# Fitting a minibinder to a bacterial acetyltransferase

How can a binder cover nonpolar side chains when charged ones, which are costly to take out of water, lie right beside them? The site on this target, a predicted bacterial acetyltransferase, poses that problem for a 92-residue helical minibinder. All structures and outcomes here come from computation, not from experiment.

Target sequence: MNNVSLVEWRDEYRKDFISLSIEWLEKYVSVEPVDLEILNNPEEYILSPGGAIFFAQIDNENVGTVAMIPKSDGNFELAKLAVTEKCKGKKIGNILMEKGIAFARERGAKKVILFTTGTLVAAVNLYRKYGFVEVELQDNKYLEADIRMELQLK

Starting binder: QSILEQYELLIEIAEEKFAELQRAVEESGFGFGDLRRKMDEQARALAEFRREVDNEEAAEGLTLEDFAREFQAGRELYLEFERELEAARAAQ

Predicted starting complex, target first:
Amino acid sequence: MNNVSLVEWRDEYRKDFISLSIEWLEKYVSVEPVDLEILNNPEEYILSPGGAIFFAQIDNENVGTVAMIPKSDGNFELAKLAVTEKCKGKKIGNILMEKGIAFARERGAKKVILFTTGTLVAAVNLYRKYGFVEVELQDNKYLEADIRMELQLK
Amino acid sequence: QSILEQYELLIEIAEEKFAELQRAVEESGFGFGDLRRKMDEQARALAEFRREVDNEEAAEGLTLEDFAREFQAGRELYLEFERELEAARAAQ
């Protein structure tokens, strides 16, 4: 079993952030212009406002990523959770989600939100395992997403 | 990053993903005649799109919707490959 390391955003990881996210989007849903706007502008949409981007590494290669997008109410959206296909089945998605949840908790957030689609049964089941519950769909910016889920932290 | 730098990064990724699909089709060992024709068409479309990205004046006319369409075209070929591969293996 290869060791998995967690690292934070560095400018040299920019291409990996985009490529990993697009790989996931192409496999499971589709790439929308709103996805590309966020992926091309992580400083503006994620980092400068107080969010974070994490990567999972194996052998110094980024094999997965997750973004914690800050919301105006002090909470975070867990987004762009992607793991390369060659590393599926190694629980990397769990590790990344746990890191994102821990980050939100450390920042004093009351909840974490996410958007997904009901056809992604395995992803929805994973979110439920971590305590996410489906709520009313509000503030959705993704055409391919039809489910909003929330995890209460406080 | 400037918009032109962003576009260069996106087209690089699209080209890499398409090349990866080409290798996967080749390595499968199956003919996939109709799929290969579609892939040849996409290769030409992607080369033309690359030329637009490389021409500063033409690139100023591009939008993120143009890139999303190119990724969608690649995705459709990937999905078709998966379907054809499954069918070919089941027939063995």

Each trial mutates the working design, the best binder so far, and is compared with it.

## Trial 1

Binder Q1, in a loop, rests against target R14. What does Q to M at position 1 do?

Result: The ranking is essentially unchanged, and Q1 stays. Methionine also rests on R14, suggesting that this contact needs no amide.

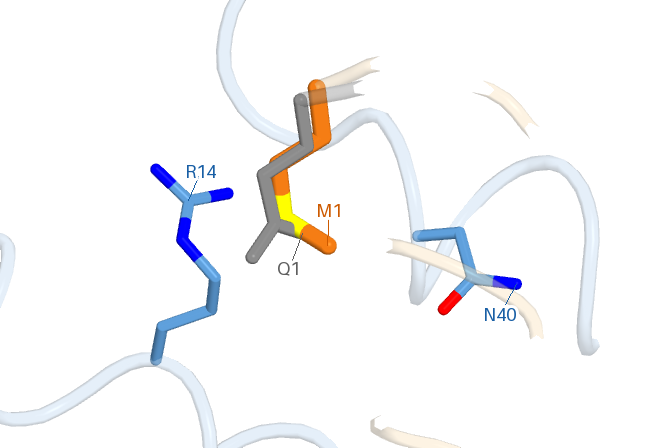
Q to M at position 1 near target R14 and N40, with the old side chain gray, the new orange and target residues blue. The close-ups each come from a single predicted structure, whose polar contacts are dashed; the text goes by what most predictions agree on, which may be fewer bonds.

## Trial 2

L10 in binder helix 1 touches target L36 and N40, while F71 in helix 4 meets target I22, V31 and L36. What follows from L to E at position 10 with F to Y at position 71?

Result: The variant ranks far lower and is dropped. It cannot be placed reliably on the target. Added polarity against nonpolar residues is a plausible cause, though neither mutation is isolated.

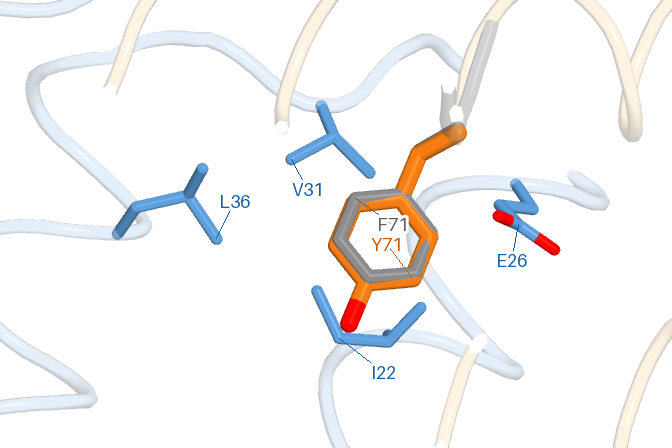
F to Y at position 71, with target I22, E26, V31 and L36.

## Trial 3

Binder L9, in helix 1, lies against target R14 and K15. Does L to I at position 9 matter?

Result: Predicted binding is about the same, so L9 remains. Isoleucine keeps both partners, although binder R75 stops packing against target V29. Either branched shape seems to suit the carbon stems of these basic residues.

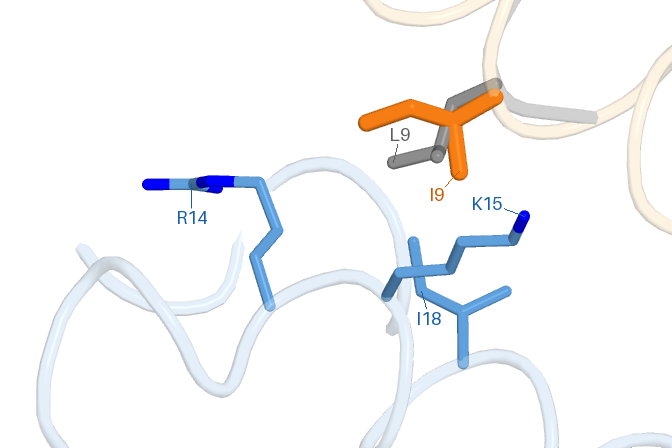
L to I at position 9, with target R14, K15 and I18.

## Trial 4

E16 in binder helix 1 forms a salt bridge with target K15. How does E to D at position 16 fare?

Result: It ranks about level and is not adopted. Aspartate still reaches K15, so charge may matter more than length here.

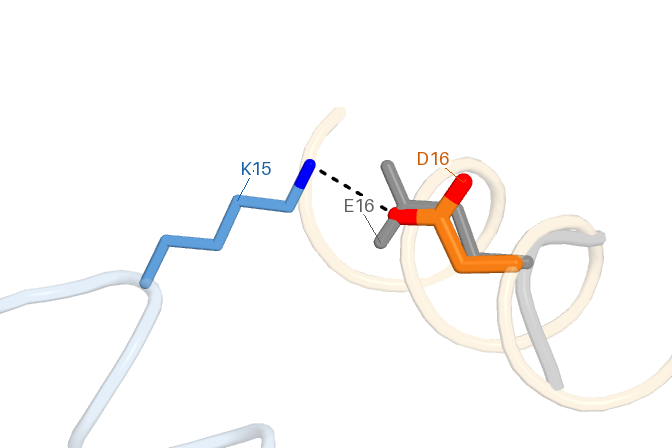
E to D at position 16, with target K15.

## Trial 5

In binder helix 4, G74 has no lasting target contact and Y78 only grazes target K27. What about G to R at position 74 with Y to R at position 78?

Result: The pair is predicted to improve binding and enters the working design. R74 forms a salt bridge with target E26, R78 hydrogen-bonds to that residue's backbone, and binder K17 gains contact with target S19. Positive charge probably suits this acidic spot, but the credit cannot be divided.

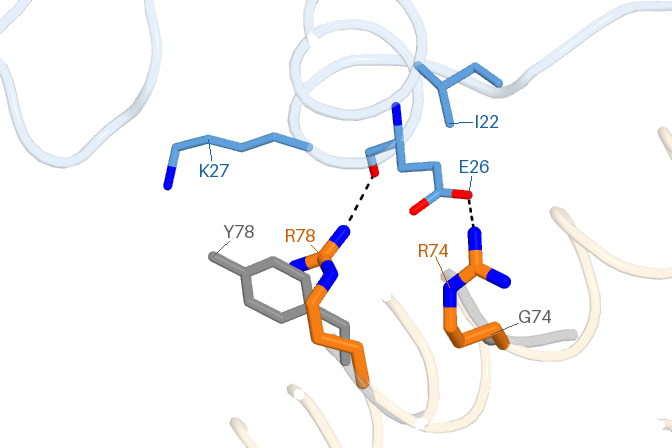
G to R at position 74 and Y to R at position 78, with target I22, E26 and K27.

## Trial 6

Binder E12 and E16, in helix 1, both pair with target K15. What comes of E to D at position 12 and E to Y at position 16?

Result: This is a poorer predicted binder and is set aside. Neither new residue holds a target contact, and binder K17 loses target S19 and I22. The missing salt bridges likely contribute.

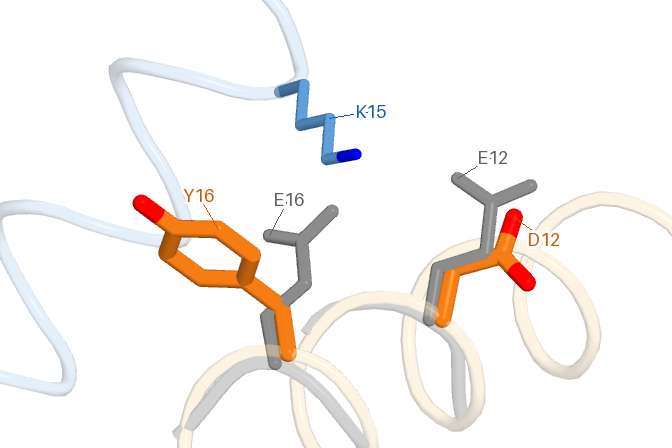
E to D at position 12 and E to Y at position 16, with target K15.

## Trial 7

Binder I13, in helix 1, sits against target K15, I18 and S19, while binder F71 meets target I22, E26, V31 and L36. How do I to E at position 13 and F to Y at position 71 fare?

Result: They are computed to be strongly unfavorable and are discarded. The binder docks differently, with E13 on target S30 and Y71 on target E32, P33 and L143. The original placement may depend on nonpolar side chains at one or both positions.

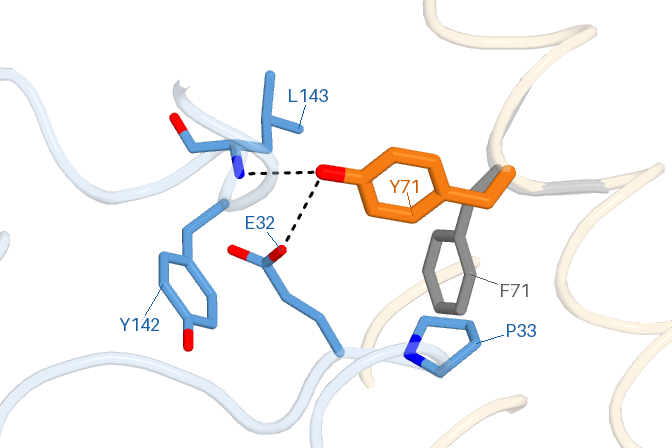
F to Y at position 71, with the old binder overlaid on the new pose near target E32, P33, Y142 and L143.

## Trial 8

Binder L10 now touches target N40, and binder E12 pairs with target K15. What do L to Y at position 10 and E to D at position 12 do?

Result: They are predicted to impair binding greatly and are not kept. Y10 contacts target I18, L36 and N40, with hydrogen bonds to the latter two, but D12 loses K15. Binder Q6 switches its hydrogen bond from target N41 to N40, and binder K17 leaves target S19. The bulky ring may displace helix 1, and aspartate may be too short.

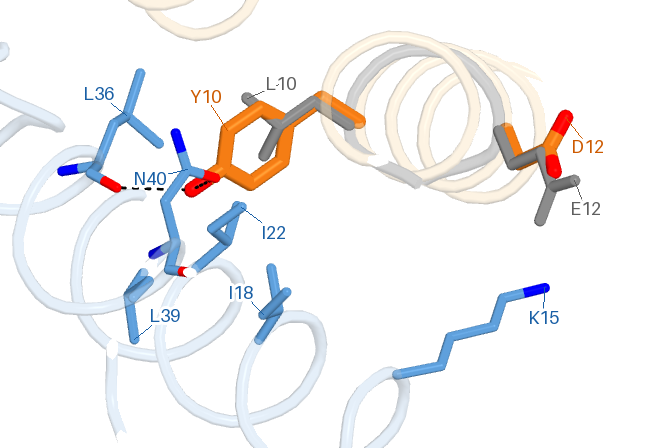
L to Y at position 10 and E to D at position 12, with target K15, I18, L36 and N40.

## Trial 9

In binder helix 4, E65 touches target P33, while R75 lies along target E26, V29 and S30, hydrogen-bonding to the E26 and V29 backbone. What about E to L at position 65 with R to D at position 75?

Result: The ranking hardly moves, and neither is adopted. L65 keeps P33, while D75 loses the hydrogen bonds and sits against the like-charged E26. New contacts from binder L10, L64 and A68 to target L36, P33 and E32, respectively, may compensate.

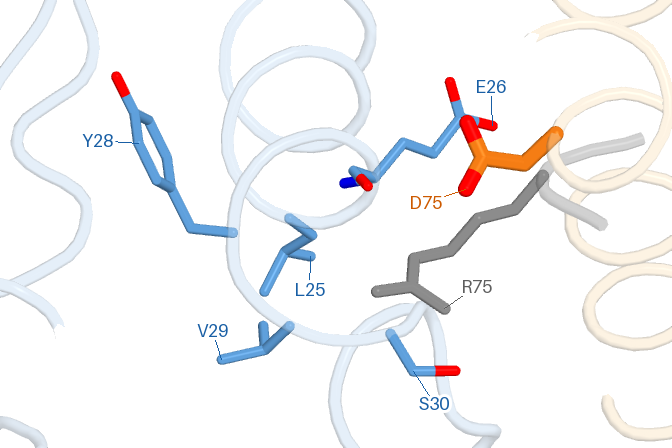
R to D at position 75, with target E26, V29 and S30.

## Trial 10

In binder helix 1, Q6 touches target N40 and hydrogen-bonds to target N41, while E12 pairs with target K15. What follows from Q to M at position 6 and E to P at position 12?

Result: A much poorer predicted binder emerges and is dropped. M6 keeps only N40, and P12 has no stable partner. Both polar links vanish, and proline probably strains the helix too.

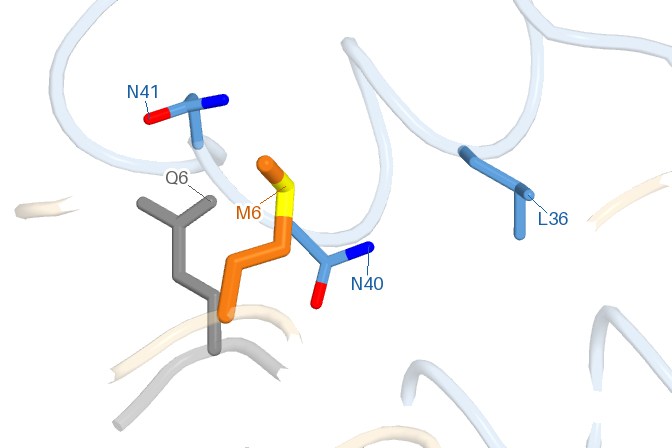
Q to M at position 6, with target L36, N40 and N41.

## Trial 11

Binder Q6 hydrogen-bonds to target N41, and binder R75 to the backbone of target E26 and V29. How do Q to L at position 6 and R to M at position 75 fare?

Result: The pair ranks far lower and is rejected. L6 touches target N40 and M75 touches target E26 and S30, but neither side chain can donate a hydrogen bond. Since trial 9 tolerates losing R75, position 6 is the likelier cause, though unproven.

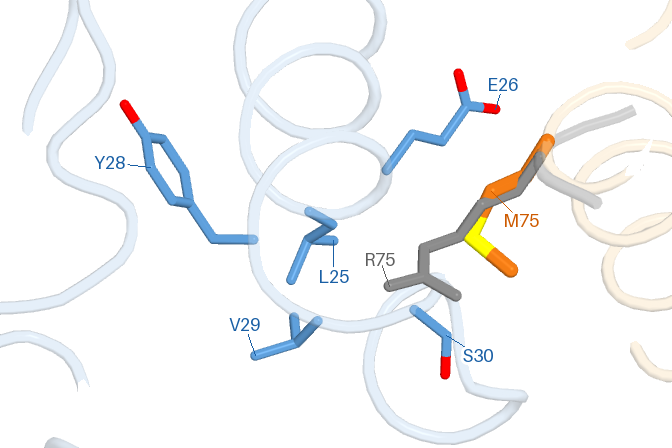
R to M at position 75, with target E26, V29 and S30.

## Trial 12

Binder L9 leans on target R14 and K15, and binder E16 pairs with that lysine. What comes of L to E at position 9 and E to P at position 16?

Result: The combination is computed to be highly unfavorable and is left behind. E9 keeps its neighbors, adds target I18 and hydrogen-bonds to the K15 backbone, but P16 loses the salt bridge. That loss and helix distortion by proline may outweigh the gains.

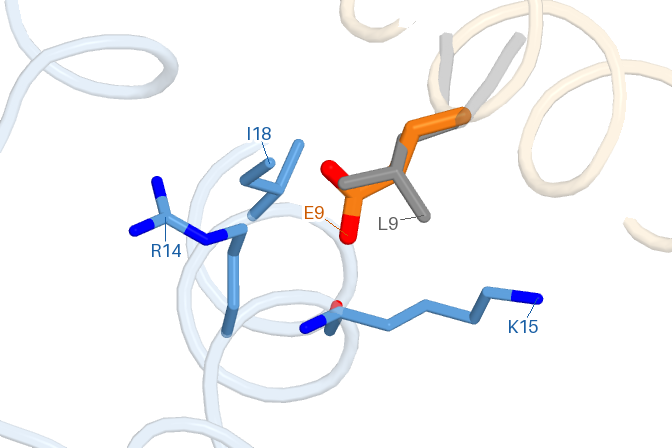
L to E at position 9, with target R14, K15 and I18.

## Trial 13

Neither binder Y7, in helix 1, nor binder N55, in a loop, consistently touches the target. What do Y to H at position 7 and N to D at position 55 do?

Result: The variant ranks higher and becomes the working design. Neither new residue engages the target. Binder Q6 gains a hydrogen bond to the target N40 backbone, binder L64 gains target P33, and binder F71 loses target L36. These shifts do not clearly explain the improvement.

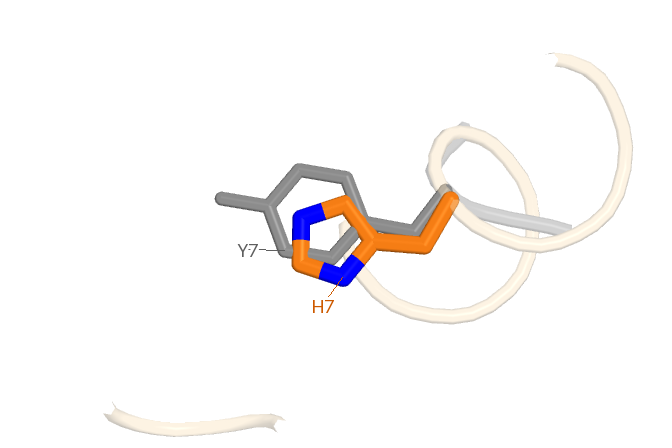
Y to H at position 7, with no target residue near enough to draw.

## Trial 14

Binder R74 pairs with target E26, and binder R75 lies along target E26, V29 and S30. What about R to S at position 74 with R to F at position 75?

Result: Predicted binding is sharply impaired, so both arginines stay. S74 has no lasting partner, F75 touches target E26 and K27 without hydrogen bonds, and binder K17 loses target S19. Removing both positive charges beside E26 may be too costly, or the ring may fit poorly.

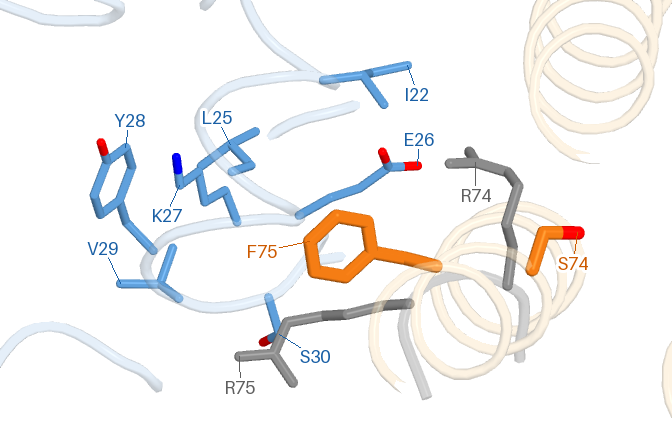
R to S at position 74 and R to F at position 75, with target E26, K27, V29 and S30.

## Trial 15

K17 in binder helix 1 hydrogen-bonds to target S19 and touches target I22 and E23. Does K to R at position 17 matter?

Result: It gives a better predicted binder and is kept. R17 retains E23 and forms a salt bridge with target E26, while binder R74 loses its own bridge and binder R78 its backbone hydrogen bond. Arginine's longer reach probably lets helix 1 engage this acid.

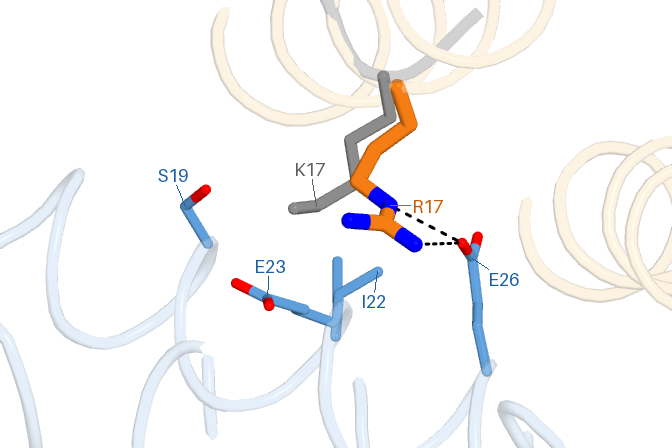
K to R at position 17, with target S19, I22, E23 and E26.

## Trial 16

In binder helix 4, F67 only brushes target L36, and Q72 skims target S30. What follows from F to K at position 67 and Q to M at position 72?

Result: The variant ranks far lower and is discarded. No reliable complex emerges, so contacts offer no explanation. Perhaps F67 supports the binder's own core, where a charge would be disruptive.

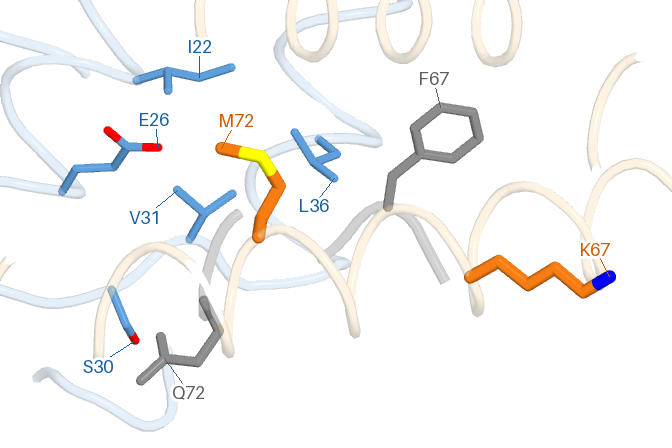
F to K at position 67 and Q to M at position 72, overlaid on the earlier pose near target S30, V31 and L36.

## Trial 17

Binder E16 pairs with target K15, while binder Q72 grazes target S30. How do E to Q at position 16 and Q to F at position 72 fare?

Result: They are predicted to impair binding and are not carried forward. Q16 scarcely reaches K15, and F72 finds no stable partner. Given the tolerance for aspartate in trial 4, lost charge is a likely cause.

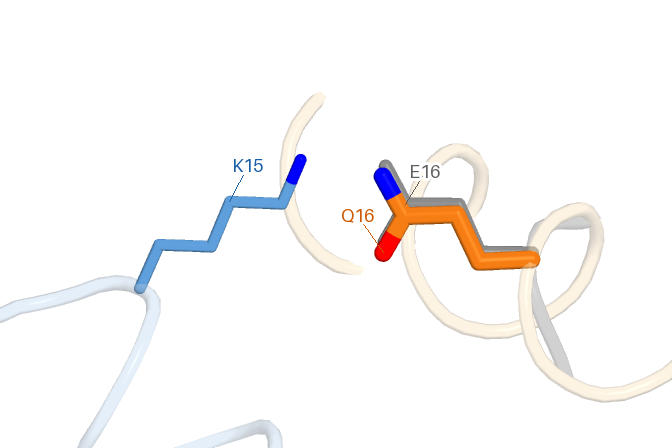
E to Q at position 16, with target K15.

## What does this target want from a binder?

The best design comes from trial 15 and ranks far above the start, carrying H7, R17, D55, R74 and R78.

Final binder: QSILEQHELLIEIAEERFAELQRAVEESGFGFGDLRRKMDEQARALAEFRREVDDEEAAEGLTLEDFAREFQARRELRLEFERELEAARAAQ

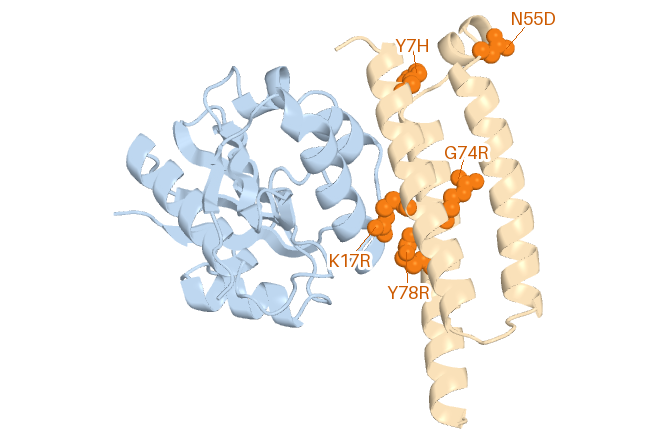
The final complex, with the target pale blue, the binder pale orange and side chains changed from the start as orange spheres.

The predictions favor a nonpolar center flanked by matched charges. Binder I13 and F71 cover target I18, I22 and V31, while binder L64 and A68 sit around target P33. Leucine or isoleucine serves at position 9.

Around that center, they favor glutamate at position 12 and either acid at 16, facing target K15, and arginines near target E26, where binder R17 and R78 make the final salt bridges. Glutamine at position 6 supplies hydrogen bonds to target N40 and N41. Binder R75 bonds to the target backbone, but is replaceable in at least one combination.

The predictions disfavor added polarity at positions 13, 67 and 71, glutamate or tyrosine at 10, proline in helix 1, and removal of the polar links to target K15 and N41. These warnings come from paired mutations, so blame on any single position remains an inference.